# Minibinder design against a Nocardioides NarL/FixJ family response regulator

The target was a DNA-binding NarL/FixJ family response regulator from Nocardioides.

Target sequence: MATATIPAQPIQLTRTPEPATVPGRREVKLTPREADVLTLLAMGRSNAEIAEELFVSICTVKSHVRRLLTKMNRRDRLQLVVTAYTSGFMGERAVAPRPQHACHCAA

Starting binder sequence: SKLSKEEMKKIINEVITKAIKEAGGSKRKKPILEVLKKNMINELEDEDSDDSMVEKFSKAKEFKKYIKETIKEALSN

Folding the sequences together gives this model.
Amino acid sequence: MATATIPAQPIQLTRTPEPATVPGRREVKLTPREADVLTLLAMGRSNAEIAEELFVSICTVKSHVRRLLTKMNRRDRLQLVVTAYTSGFMGERAVAPRPQHACHCAA
Amino acid sequence: SKLSKEEMKKIINEVITKAIKEAGGSKRKKPILEVLKKNMINELEDEDSDDSMVEKFSKAKEFKKYIKETIKEALSN
């Protein structure tokens, strides 16, 4: 069996098990910087604010947002925010608790 | 022919304020709604943005529907 092809495009039907977008997840690979950008925009930061916090240009932030849109199969910035909250990405930092259930919650 | 940025801001505020009232002080829903509002405003305020939201909607009714659907998705899941 050949290695599974990873589509360059995200899966169109995304309600199922792979909404998670944290770094280290194999289904969607976010660079550390892309994850930082997604976090900040989901916290309500503007592109200028994100650029200041990450010490990059606004053009760099826009490039990361564009990459996020492609990787997460979203059409606009608001859908990235929606996905960040509904996928549990913000559960590590956000107001909505969505624990990842690995084996059991206590080590 | 297109909605102005000021008209879009009014619509955003109207829809989000209503959604916050419907959330009834929920600790989960209110912060999400505030972040959505901030992101909507940020896209409008970015003058050299590739912000297709401003270009996609020429009618207030369509824009309002888009915002309401976005809110419902964010809060339902």

All structures and binding outcomes were computed, and none was measured experimentally.

1. Binder methionine 53 was swapped to lysine and glutamate 73 to arginine. They had rested against target Leu78 and Val82, respectively. The variant scored below the starting design, which remained the incumbent. Lys53 lay against target Asp76 instead, and Arg73 only grazed the surface, so lost nonpolar packing was a likely cost.

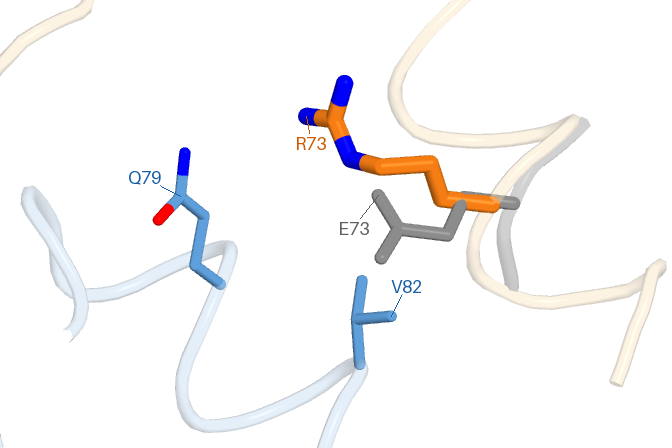
Glutamate 73 to arginine near target Gln79 and Val82, with the old side chain gray, the new one orange and target residues blue. Dashes in these pictures mark polar contacts in a single prediction; the description keeps to bonds found in a majority of the models.

2. Aspartate 50, in a binder loop, went to serine and alanine 74, in helix 4, to glycine. Asp50 had formed a salt bridge with target Arg66, and Ala74 had touched target Val82. The prediction was about level, and the incumbent stayed. Both contacts faded, suggesting that neither contributed much.

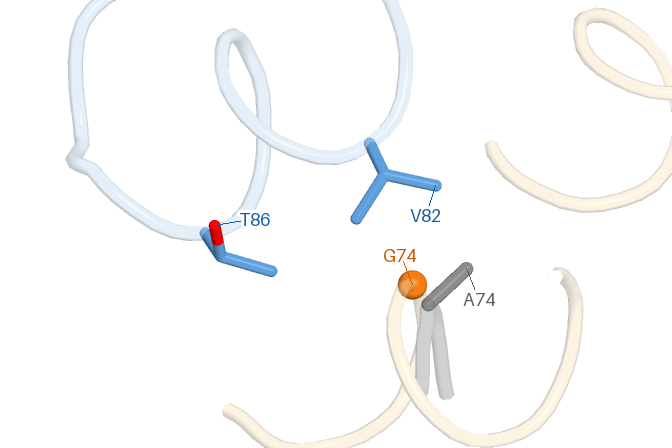
Alanine 74 to glycine beside target Val82 and Thr86.

3. In binder helix 2, proline 31 and asparagine 42 both changed to histidine. Pro31 had no stable partner, while Asn42 had hydrogen-bonded to the backbone of target Gly44 and Arg45. A predicted gain made this the incumbent. His31 packed against and hydrogen-bonded to target Tyr85, and His42 bonded to the target backbone at Gly44 and Ser46. Either histidine could have helped, as could removing proline from a helix.

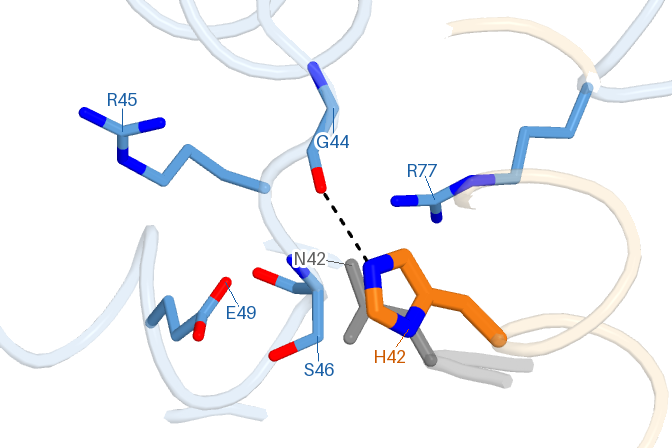
Asparagine 42 to histidine near target Gly44, Arg45 and Ser46.

4. Binder asparagine 39 was changed to glycine and glutamate 73 to glutamine. Asn39 had hydrogen-bonded to the target's Leu41 backbone and Arg77; Glu73 had met target Val82. The pair scored below the incumbent. Both replacements only skimmed the target. Glycine has no side chain to make those bonds and tends to loosen helices, making it the likelier cause.

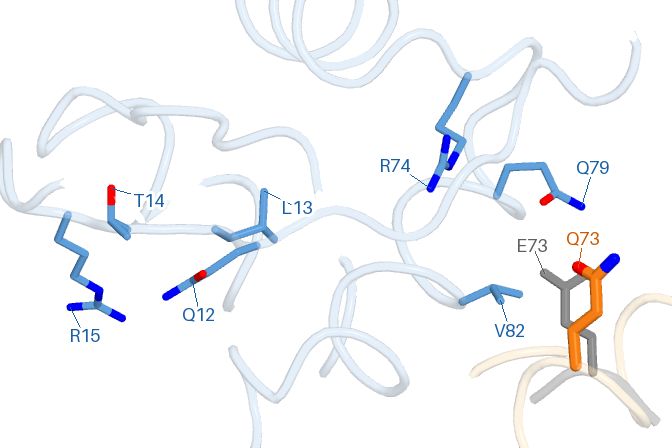
Glutamate 73 to glutamine near target Gln79 and Val82.

5. Binder methionine 40 and glutamate 73, which lay against target Leu78 and Val82 respectively, each went to alanine. The result was roughly a tie, leaving the incumbent in place. Ala40 still reached target Leu78. Packing on target Val82 thinned, while binder Tyr66 and Thr70 gained hydrogen bonds to target Gln79. Neither long side chain seemed essential.

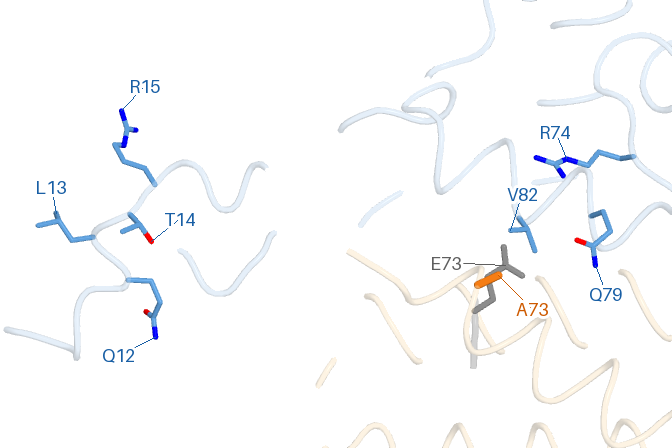
Glutamate 73 to alanine near target Gln79 and Val82.

6. This trial swapped binder isoleucine 32 to leucine and lysine 38 to tyrosine. Ile32 had contacted target Tyr85, and Lys38 target Gly44. A large predicted loss followed. Leu32 kept its partner, but Tyr38 hardly reached its own, and binder Val35 lost target Met43. The new shapes may have seated helix 2 less snugly, though these modest changes left the size of the loss unexplained.

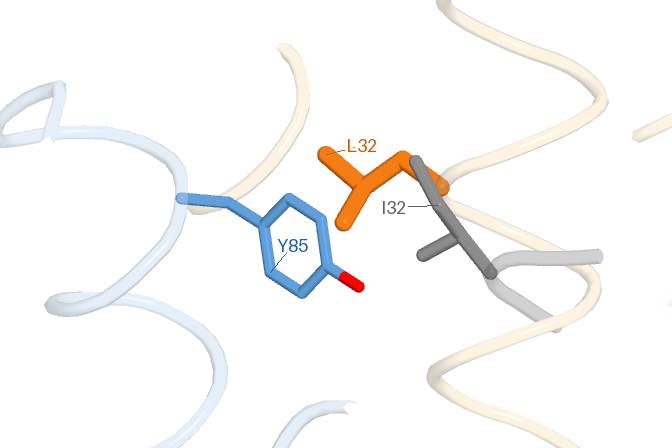
Isoleucine 32 to leucine beside target Tyr85.

7. Binder lysine 2 went to proline and lysine 56 to arginine. Lys2 had no lasting target contact; Lys56, in helix 3, had a salt bridge with target Asp76. The variant scored above the incumbent and replaced it. Arg56 kept the bridge and also lay against target Arg75, while Pro2 stayed unengaged. Flat arginine groups can stack despite their like charges, a plausible benefit, although the two swaps were not separated.

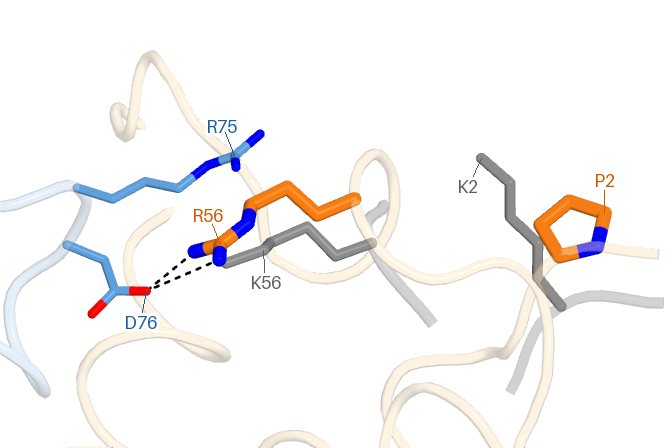
Lysine 56 to arginine and lysine 2 to proline, with target Arg75 and Asp76.

8. Binder asparagine 39 changed to tyrosine and arginine 56 back to lysine. Asn39 had bonded to target Leu41 and Arg77, and Arg56 had engaged target Arg75 and Asp76. The design scored far below the incumbent. Tyr39 spread over target Ala42, Gly44, Val81 and Tyr85 without those hydrogen bonds, Lys56 kept only the salt bridge, and the binder shifted. The ring was probably too bulky for this polar site.

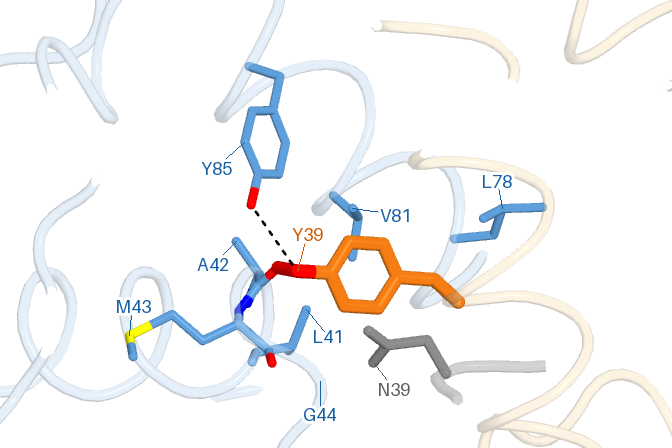
Asparagine 39 to tyrosine among target Leu41, Ala42, Gly44, Val81 and Tyr85.

9. The binder swaps were arginine 28 to methionine, methionine 40 to alanine, arginine 56 to glutamine and tyrosine 66 to histidine. Arg28 had brushed target Tyr85, Met40 had met target Leu78, and Arg56 and Tyr66 had both engaged target Asp76. Together the swaps gave a predicted loss. Met28 had no steady contact, and Ala40 held its packing. Gln56 hydrogen-bonded to target Arg75 and His66 to target Asp76, but the salt bridge and ring packing at that aspartate vanished, which may have been the cost.

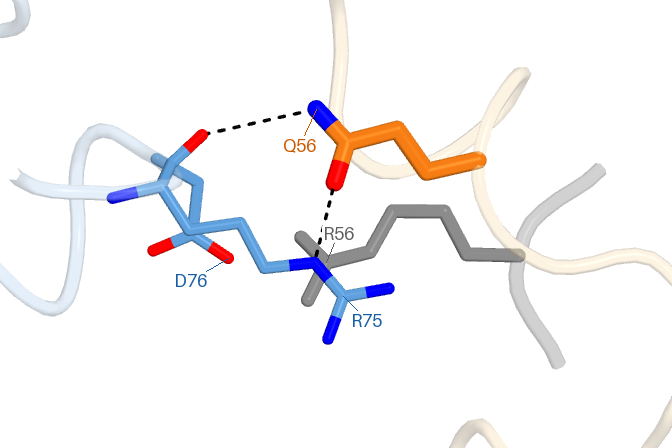
Arginine 56 to glutamine beside target Arg75 and Asp76.

10. Binder aspartate 46 went to alanine, arginine 56 to lysine, glutamate 73 to leucine and alanine 74 to arginine. The first two had formed salt bridges with target Lys62 and Asp76; the others had touched target Val82. The predicted loss was large. Both bridges disappeared, Leu73 met target Ile6 and Val82, and the binder moved. Arg74 took over target Tyr85 from binder His31 and Ile32, possibly crowding helix 2 aside.

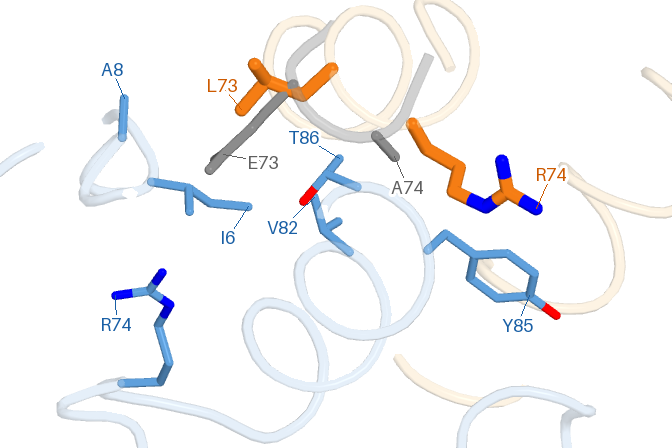
Glutamate 73 to leucine and alanine 74 to arginine near target Ile6, Val82 and Tyr85.

11. This trial changed binder histidine 42 to serine, aspartate 48 to tryptophan, aspartate 50 to tyrosine and arginine 56 to glutamine. His42 had bonded to the target backbone, Asp48 and Arg56 had paired with target Lys62 and Asp76, and Asp50 had been free. It scored below the incumbent. No replacement made firm contact, so the missing hydrogen bonds and charge pairs probably mattered.

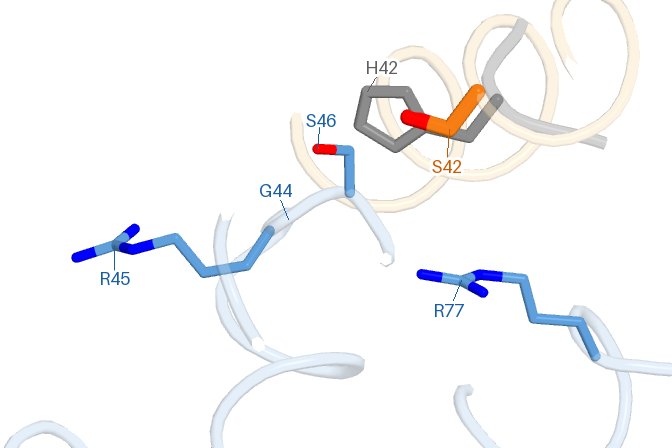
Histidine 42 to serine near target Gly44, Ser46 and Arg77.

12. Binder methionine 40 was swapped to alanine, glutamate 45 to tyrosine, threonine 70 to isoleucine and glutamate 73 to serine. Met40 and Glu73 had rested on target Leu78 and Val82, Thr70 had grazed both, and Glu45 had no regular partner. The set brought a predicted gain and became the incumbent. Ile70 packed against both target residues, Ala40 and Ser73 preserved the old contacts, and Tyr45 remained free. Isoleucine plausibly suited this nonpolar patch better than threonine, though it was not tested alone.

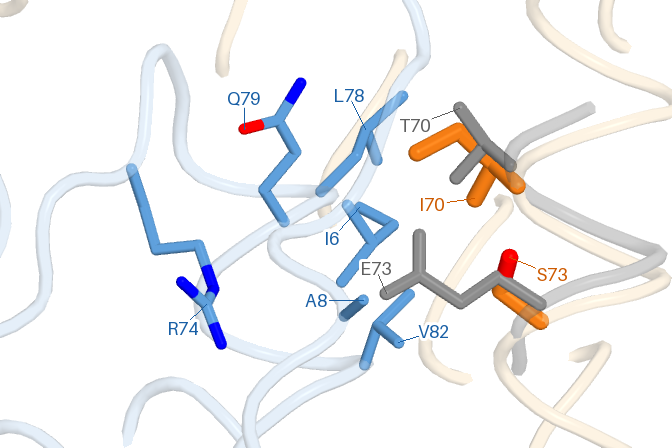
Glutamate 73 to serine and threonine 70 to isoleucine near target Leu78 and Val82.

13. The binder swaps were histidine 31 to glutamine, valine 35 to leucine, glutamate 47 to isoleucine and glutamate 69 to methionine. His31 had held target Tyr85, Val35 had nestled against target Ala42, Met43 and Val81, and the glutamates had made only glancing contact. The variant scored below the incumbent. Gln31 let go, Leu35 retained only target Met43, and the others added nothing, pointing to a poorer fit along helix 2.

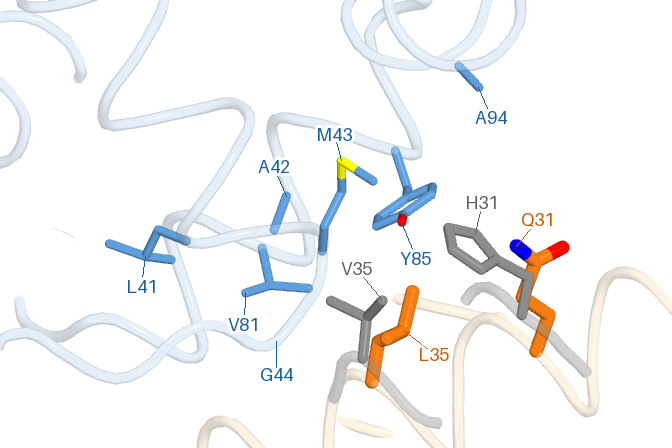
Valine 35 to leucine and histidine 31 to glutamine near target Ala42, Met43, Val81 and Tyr85.

14. Binder asparagine 39 went to tyrosine and aspartate 46 to glutamine. Asn39 had hydrogen-bonded to target Leu41 and Arg77, and Asp46 to target Asn47. The outcome was a large predicted loss. Tyr39 kept the arginine bond but not the backbone one, and Gln46 scarcely reached its partner. Binder His31, Val35 and His42 also shed contacts, suggesting that the ring disturbed the seating of helix 2.

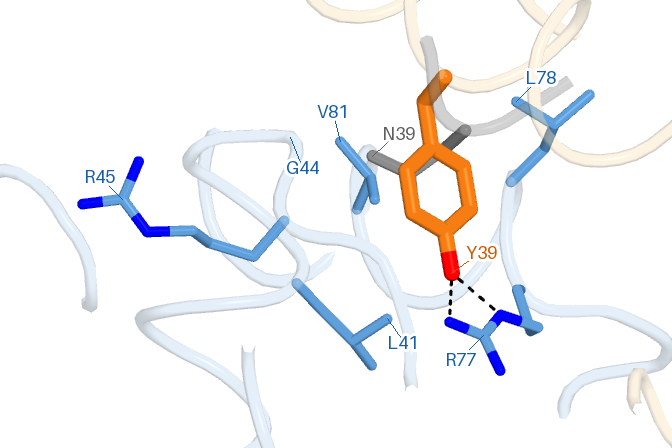
Asparagine 39 to tyrosine among target Leu41, Gly44, Arg77 and Val81.

15. Binder aspartate 48 changed to glutamine and tyrosine 66 to asparagine. Asp48 had touched target Lys62; Tyr66 had packed against target Ala4 and hydrogen-bonded to target Asp76 and Gln79. This scored below the incumbent. Gln48 contacted target Asn47 and Lys62, but Asn66 lost the bonds and binder Ile70 left target Val82. Asparagine was probably too short to stand in for the ring.

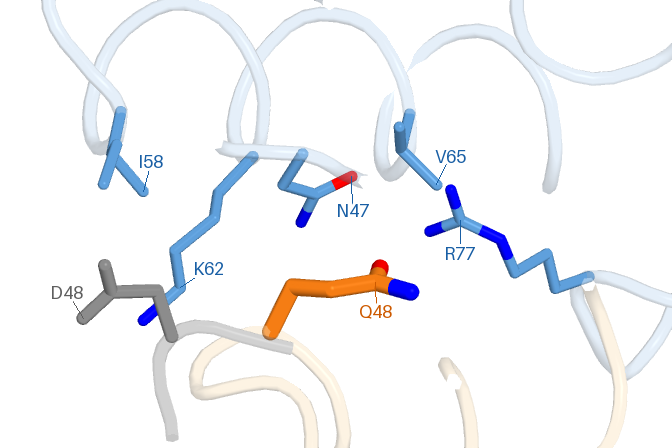
Aspartate 48 to glutamine near target Asn47 and Lys62.

16. Binder valine 35 was swapped to alanine and alanine 40 to glutamate. Val35 had covered target Ala42, Met43 and Val81, and Ala40 had touched target Leu78. The pair scored far below the incumbent. Ala35 made only faint contact, while Glu40 still met the leucine. An underfilled nonpolar site, a charge against a hydrophobic side chain, or both could account for the drop.

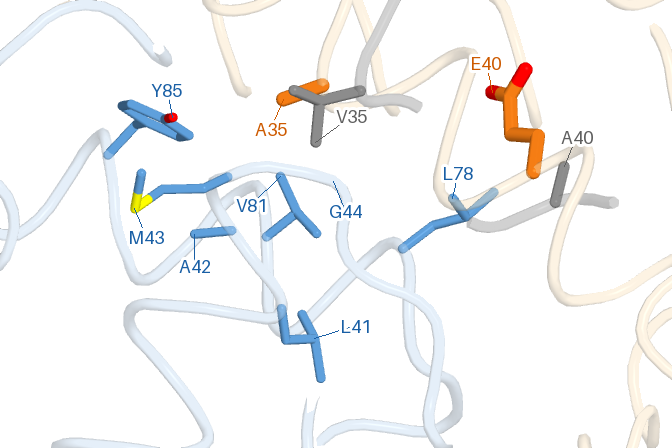
Valine 35 to alanine and alanine 40 to glutamate near target Ala42, Met43, Leu78 and Val81.

17. In binder helix 4, tyrosine 66 went to asparagine and glutamate 69 to proline. Tyr66 had bonded to target Asp76 and Gln79, and Glu69 had brushed target Ala4. A large predicted loss resulted. Neither replacement held the target, the binder shifted, and its Met53 came off target Leu78. Proline may have distorted the helix, compounding the loss of the tyrosine.

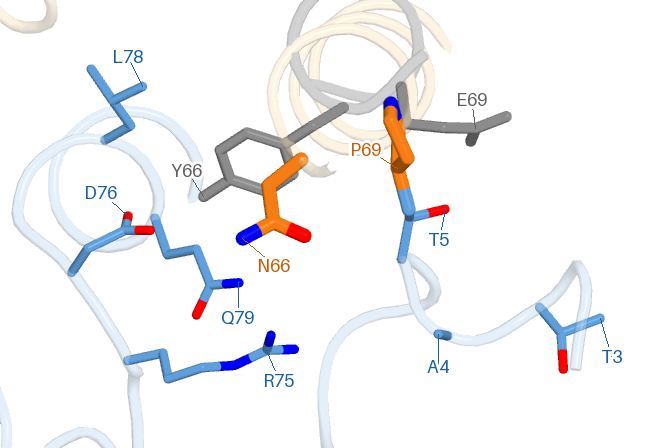
Tyrosine 66 to asparagine and glutamate 69 to proline near target Ala4, Arg75, Asp76 and Gln79.

The best design came from trial 12 and scored far above the start, with a confidently predicted interface. It carried Pro2, His31, Ala40, His42, Tyr45, Arg56, Ile70 and Ser73, accumulated in trials 3, 7 and 12.

Final binder sequence: SPLSKEEMKKIINEVITKAIKEAGGSKRKKHILEVLKKNAIHELYDEDSDDSMVERFSKAKEFKKYIKEIIKSALSN

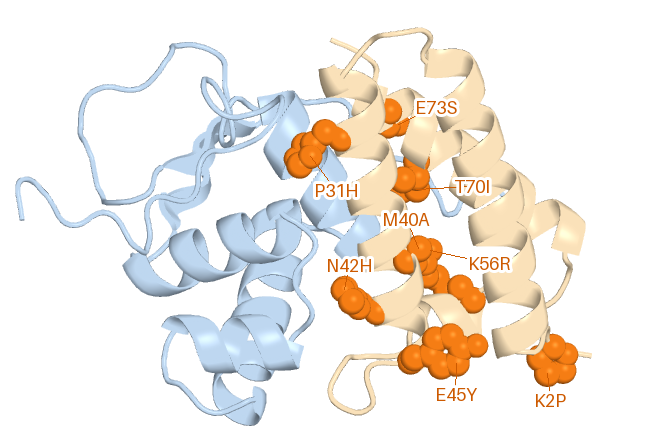
The final complex, with the target pale blue, the binder pale orange and side chains that differ from the start as orange spheres.

The predictions favored a closely seated binder helix 2: His31 and Ile32 against target Tyr85, a valine-sized group at 35, a compact hydrogen-bonding asparagine at 39, and histidine at 42 for the target backbone. They also favored arginine at 56 and tyrosine at 66 around target Asp76, and nonpolar Met53 and Ile70 over target Leu78. Small side chains sufficed at binder positions 40 and 73. Because swaps came in groups, these preferences remained inferences. The predictions disfavored designs with tyrosine or glycine at 39, alanine or leucine at 35, leucine at 32 paired with tyrosine at 38, charge at 40, 53 or 74, a shorter residue at 66, proline at 69, or no aspartate at 46.